Designing a minibinder against BMP15

The target is human bone morphogenetic protein 15 (BMP15).

Target sequence: QADGISAEVTASSSKHSGPENNQCSLHPFQISFRQLGWDHWIIAPPFYTPNYCKGTCLRVLRDGLNSPNHAIIQNLINQLVDQSVPRPSCVPYKYVPISVLMIEANGSILYKEYEGMIAESCTCR

Starting binder: SSSSSSDGYSQENIELLIELLREIAELMLAREAEIAAMSQEEKEEAMEELREEAQEKYDAFAERVGDPAMVERAENLMKLQMQIFWDVVQ

Folding the sequences together gives this model.
């Protein structure tokens, strides 16, 4: 028997994320600016994490995927009507920018924000 | 031992992508001071010339990798690299 009342108040503040094995989900991936040869221009941070989306779109109705209705229907067609119609693809959905400190050609320090640099969530589409 | 070419994020493909971006960075570094001194119109023309040179390297990369997802990612990174360099020479 659980003392669930007080625990439920705190639990409701968490967003559900974390799909099961092999499902479409966000995977960590980090790369250094030095490896890219960009460290002559970008002095901070030394790394960033673009991440990537990978996995199957078996259950496009699961929480956290936010799949459009078209993908839900396409998946049903694949499962119930015509398997030659492919399942939706696992792709990034939301993105976050990065902020970097750079050195301009004249030696000045520049703070820049670049949009669309980090995949924050994935969807089946 | 299984059929390969699944997702394009193999170690070999990542190394090819890194080499592509480093080669493009070398093209940019070689012209950085020159381009920074140009007028705005001349800078835009020089950036197009660099884009064409980078395109040749990108095409060779794309032919070797063959995975559409990795090729699209490389194109996006090349565009970002061009944007970064544009900001550097302003």
């Amino acid at each position: 028997q659980a003392d669930g009342i007080s625990a439920e108040v705190t639990a409701s503040s968490s967003k559900h994320s974390g799909p099961e094995n092999n499902q479409c989900s966000l995977h960590p991936f980090q790369i250094s600016f030095r490896q890219l040869g960009w460290d002559h221009w970008i002095i901070a941070p030394p790394f960033y994490t673009p991440n990537y989306c990978k996995g199957t779109c078996l259950r496009v109705l699961r929480d956290g995927l936010n799949s459009p209705n078209h993908a839900i229907i396409q998946n049903l067609i694949n499962q119930l009507v015509d398997q030659s119609v492919p399942r939706p693809s696992c792709v990034p959905y939301k993105y976050v920018p990065i902020s970097v400190l750079m050195i301009e050609a004249n030696g000045s320090i520049l703070y820049k924000e670049y949009e669309g640099m980090i995949a924050e969530s994935c969807t089946c589409r | 031992s299984s059929s390969s070419s699944s997702d394009g994020y193999s170690q070999e493909n990542i190394e090819l992508l890194i080499e592509l971006l480093r080669e493009i960075a070398e093209l940019m570094l070689a012209r950085e001071a020159e381009i920074a001194a140009m007028s705005q119109e001349e800078k835009e023309e020089a950036m197009e010339e660099l884009r064409e040179e980078a395109q040749e390297k990108y095409d060779a990369f794309a032919e070797r990798v063959g995975d559409p997802a990795m090729v699209e990612r490389a194109e996006n990174l090349m565009k970002l690299q061009m944007q970064i360099f544009w900001d550097v020479v302003q």

All structures and binding effects here come from computation, and none has been measured.

In silico, N76F should raise affinity slightly. N76, in the binder's third helix, has no steady partner, whereas phenylalanine rests against target G116 and M117. Covering some nonpolar surface plausibly explains the small gain. This design becomes the current lead.

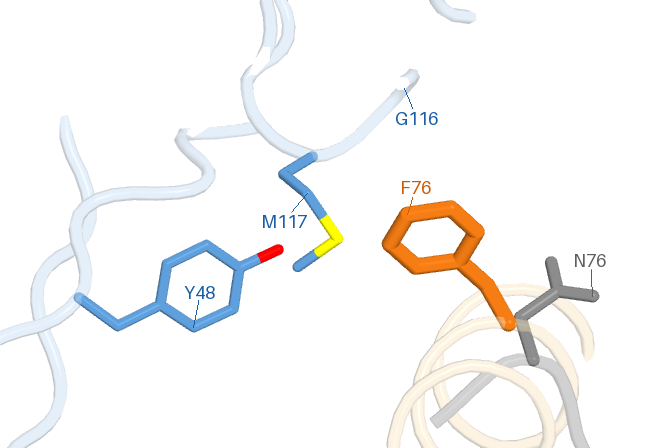
N76F near target Y48, G116 and M117, with the old side chain gray, the new one orange and target residues blue. These views use one predicted model apiece and draw its polar contacts as dashes; some don't hold up in repeat predictions, and the text doesn't count them.

All told, the S4V, E32Q, F76Q variant is predicted to bind about as well as the current lead, which stays. Binder Q32 keeps the hydrogen bond to target W41, suggesting that a charge is unnecessary there. Neither V4 nor Q76 finds a steady partner, and the binder shifts, losing packing on target F29, I31 and Y52. The contacts don't explain the tie.

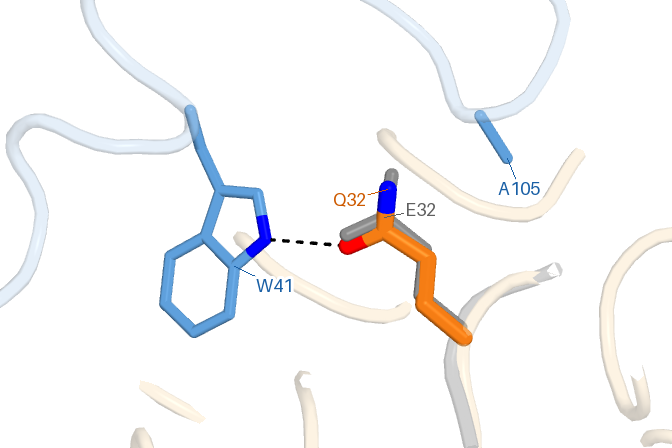
E32Q beside target W41 and A105, with the old binder overlaid on the new pose.

If the binder takes on S5Y, Y58L and R73I, its engagement will likely be preserved. Y5, in the binder's N-terminal loop, reaches target K54 and T56, but L58 in the second helix and I73 in the third make no lasting contact. Packing lost elsewhere may offset the gain. The lead is unchanged.

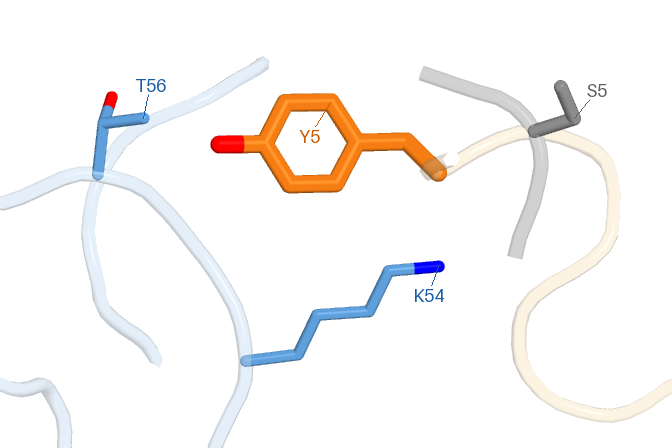
S5Y with target K54 and T56.

Against the current lead, Q83L likely ties on binding. Glutamine and leucine at this third-helix position both lie against target Y114. Binder E72 gains a salt bridge to target R125, while binder F76 leaves target G116 and M117. The replacement is not kept.

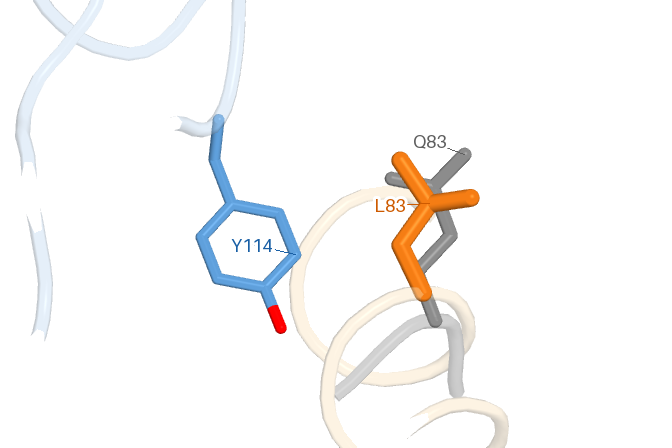
Q83L next to target Y114.

In silico, S3G, S6A and Y9F together should leave affinity about the same. Among these binder loop residues, G3 and A6 make little or no contact, while F9 adds target F29 to the Y52 contact that tyrosine has. Binder L17 also reaches F29, but I14 loses it, so this looks like a trade. The lead stands.

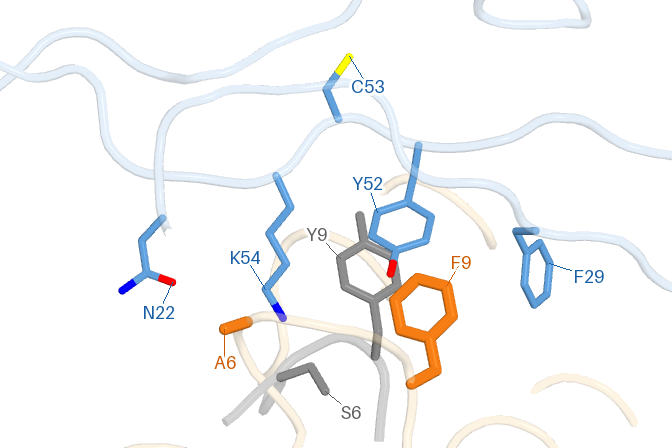
Y9F and S6A among target N22, F29, Y52 and K54.

Overall, the S5D, Y9F, E32Q variant is expected to bind much as the lead does, and is set aside. Binder Q32 again hydrogen bonds to target W41, and D5 has no partner. This time F9 has none either, so its placement seems to depend on the surrounding sequence.

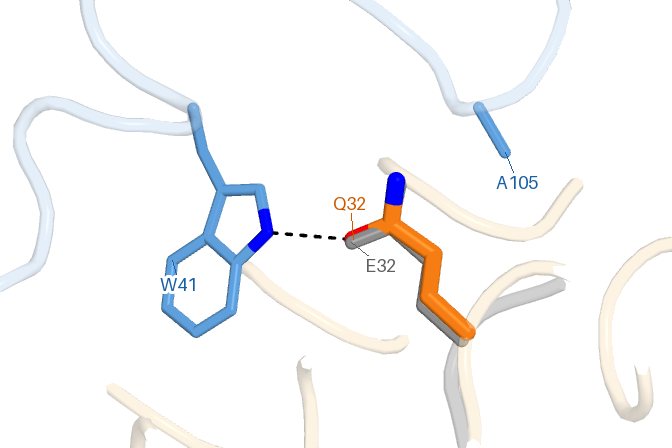
E32Q with target W41 and A105.

If the binder takes on F76R, Q81L and I84M, its engagement will likely be severely impaired. In the lead, these third-helix positions cover target G116, M117, W38, W41, M102 and Y114. The variant cannot be placed reliably, so its contacts are unknown. Adding a charge and reshaping the packing may spoil a largely hydrophobic fit, but no single replacement can be blamed. All are dropped.

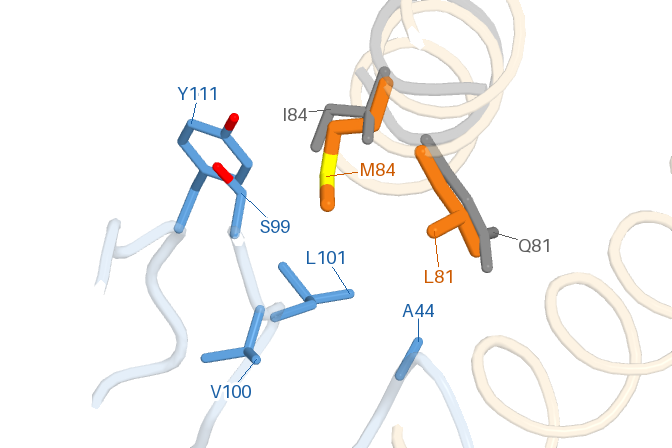
I84M and Q81L with target A44, S99, V100, L101 and Y111, the old binder overlaid on the new pose.

Against the current lead, the combination of S3G, Y9F and R73I likely wins on binding, and becomes the new lead. Binder R73 only grazes target N51 and Y52, whereas I73 joins F9 against target F29 and Y52. Binder L17, A69 and L77 also gain packing, while G3 stays free. Nonpolar side chains should suit those aromatic rings, but each replacement has already appeared in a tie, so the benefit may require F9 and I73 together.

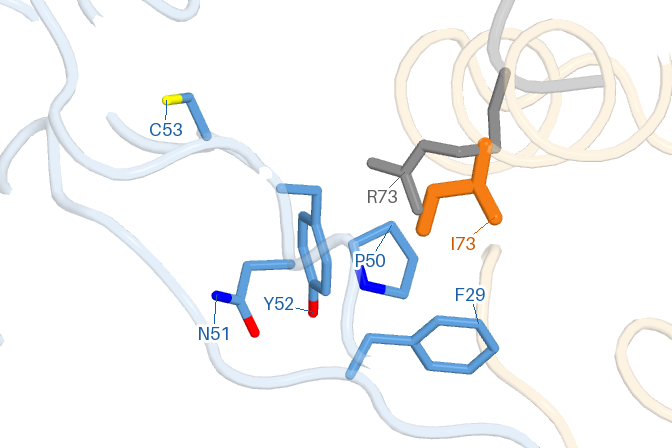
R73I with target F29, N51 and Y52.

In silico, S4V, S6A and M28P should lower affinity. Binder V4 reaches target P28, and A6 reaches target Y52 and K54. In the first helix, however, proline only brushes target W41 where methionine packs against it, and binder A25 loses that contact too. Proline lacks the backbone NH a helix uses for hydrogen bonding, making it a plausible but unproven cause. The lead stays.

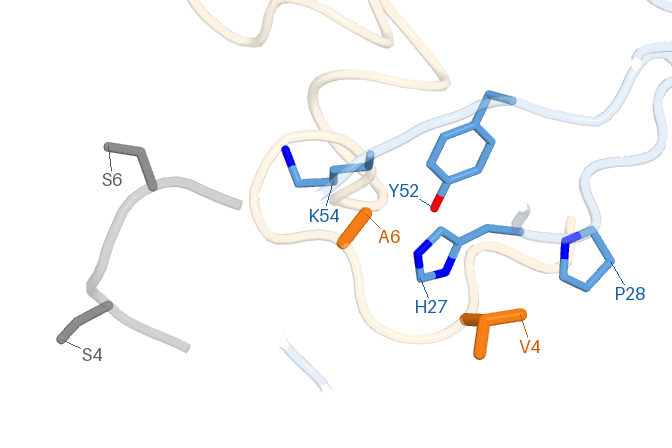
S6A and S4V near target H27, P28, Y52 and K54, with the old binder overlaid on the new pose.

All told, the A69V, K79I, L80Y variant is modelled to bind about the same, and is not adopted. In the third helix, V69 keeps alanine's contact with target Y52, while I79 loses target M117. Binder Y80 gains a hydrogen bond to the target's E115 backbone but gives up leucine's packing on W38 and Y48, perhaps an even exchange.

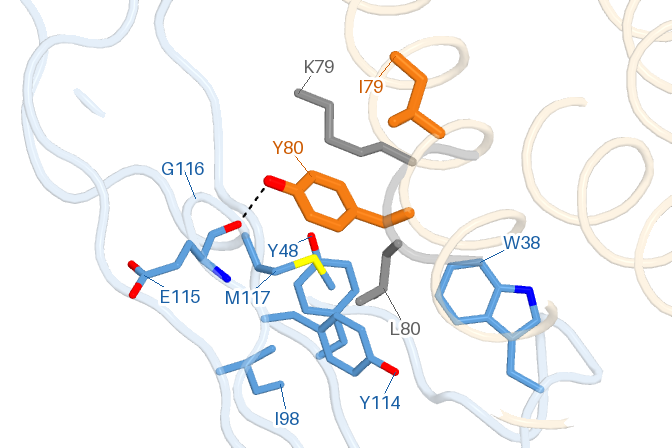
L80Y and K79I among target W38, Y48, Y114, E115 and M117.

If the binder takes on R22W, L77V and Q81W, its engagement will likely be greatly weakened. Binder W22 loses arginine's hydrogen bond to the target's Q35 backbone, V77 trades target W38 for I31, and W81 spreads onto target F33 and L36. First-helix contacts rearrange too, suggesting that the bulky rings disturb the fit, though the effects can't be separated. The design is discarded.

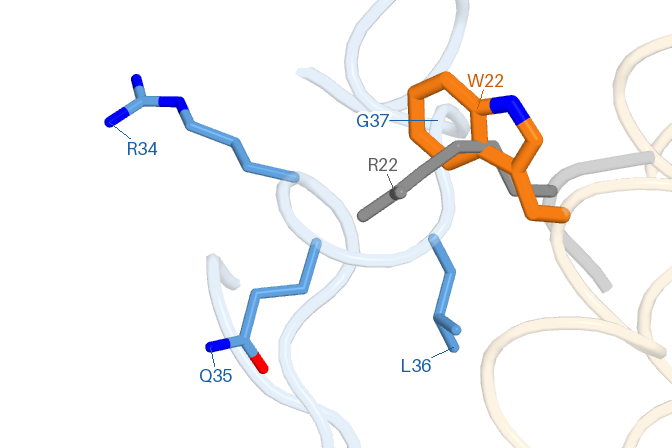
R22W beside target R34, Q35, L36 and G37.

Against the current lead, a design with A25G, A36L and L77M likely ties on binding. Binder M77 adds target I31 and L36 to leucine's contacts, and the binder's own L36 settles against target A105. G25, lacking a side chain, nearly loses target W41, which may cancel those gains. Nothing is carried forward.

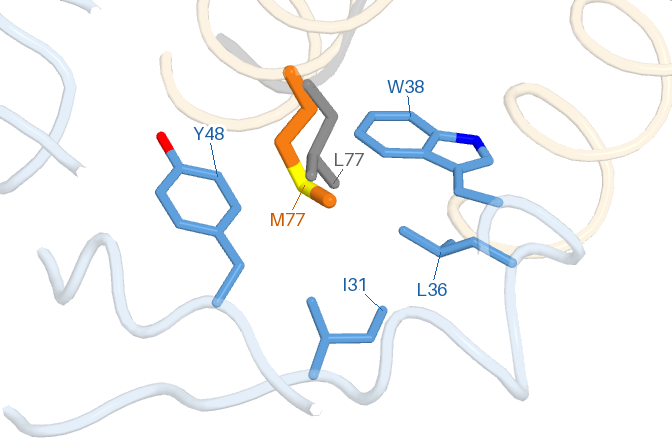
L77M with target I31, L36, W38 and Y48.

In silico, S4V, S5Y and Q83L should raise affinity, and this design takes over as the current lead. Binder positions 4 and 5 have no steady contact before or after, and L83 meets target Y114 just as glutamine does. Leucine may suit that ring, but Q83L alone ties on an earlier lead, and the contacts leave this gain unexplained.

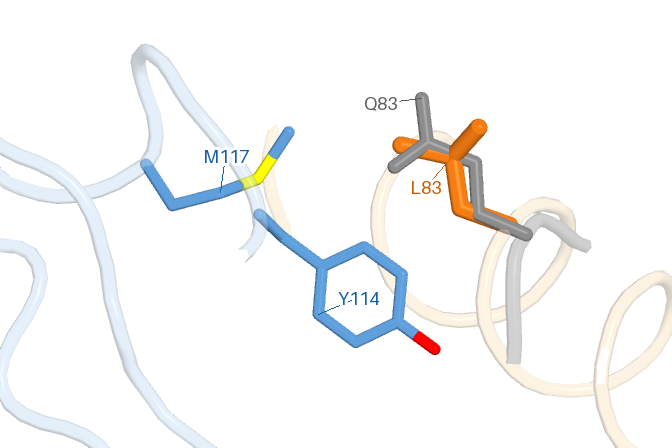
Q83L with target Y114 and M117.

Taken together, I14V, A25P and F76Q are predicted to make little difference to binding, so the lead holds. The shorter V14 nearly loses target F29, and Q76 swaps packing on target Y95 for a hydrogen bond to the G116 backbone. Binder P25 keeps target W41 and adds G37 and W38, so a first-helix proline is apparently tolerable here.

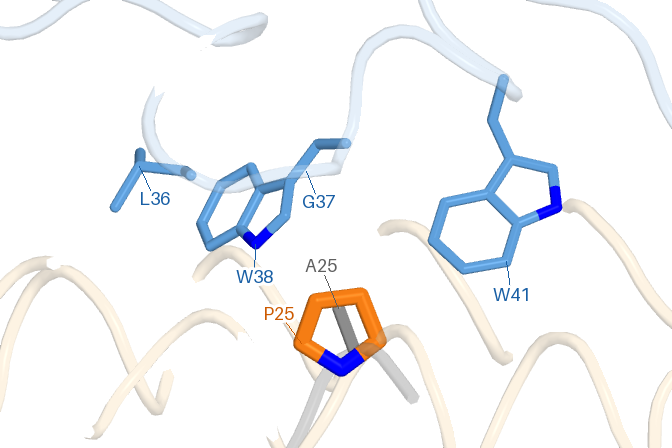
A25P near target L36, G37, W38 and W41.

If the binder takes on F9Y, F76N and L83Q, all returns to starting residues, its engagement will likely be impaired. Binder Y9 and Q83 keep their packing partners, but N76 loses target Y95. Binder I14 and L17 also leave target F29, and the salt bridge from binder D67 to target K54 disappears. The cost may be spread across these changes, and none is kept.

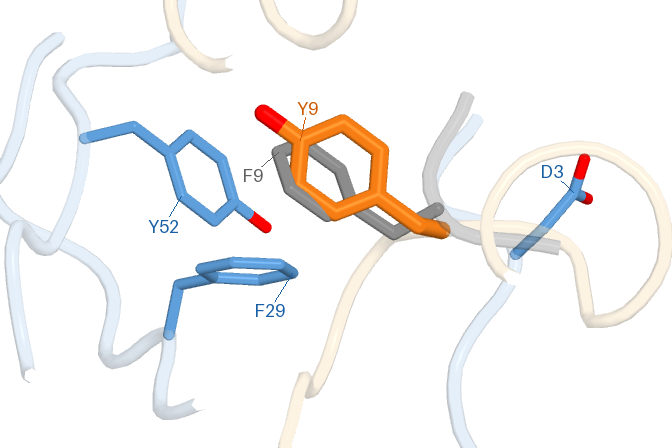
F9Y with target D3, F29 and Y52.

The best design overall carries S3G, S4V, S5Y, Y9F, R73I, N76F and Q83L, and is predicted to bind far better than the start.

Final binder: SSGVYSDGFSQENIELLIELLREIAELMLAREAEIAAMSQEEKEEAMEELREEAQEKYDAFAERVGDPAMVEIAEFLMKLQMLIFWDVVQ

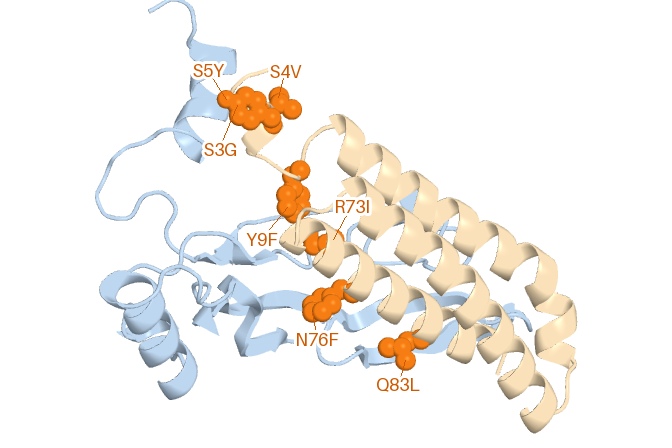
The final complex, with the target pale blue, the binder pale orange and side chains that differ from the start as orange spheres.

The predictions favor a broad hydrophobic face against this target's aromatic residues. Binder F9, I14, L17 and I73 cover the target's F29 and Y52 patch, with nonpolar residues at 9 and 73 apparently working best as a pair. Binder L77, L80, L83 and I84 supply aliphatic packing across target W38, Y48 and Y114, while binder A25, M28, F85 and V88 surround target W41. Phenylalanine at binder position 76 is slightly preferred to asparagine, although designs with glutamine there tie.

The favored polar contacts run from binder R22 to the target's R34 and Q35 backbone, from binder D67 and D87 to target K54 and K112 respectively, and from glutamate or glutamine at binder position 32 to target W41. The predictions argue against proline at binder position 28, tryptophans at 22 and 81 with valine at 77, and arginine at 76 with Q81L and I84M, though each warning rests on replacements made as a group.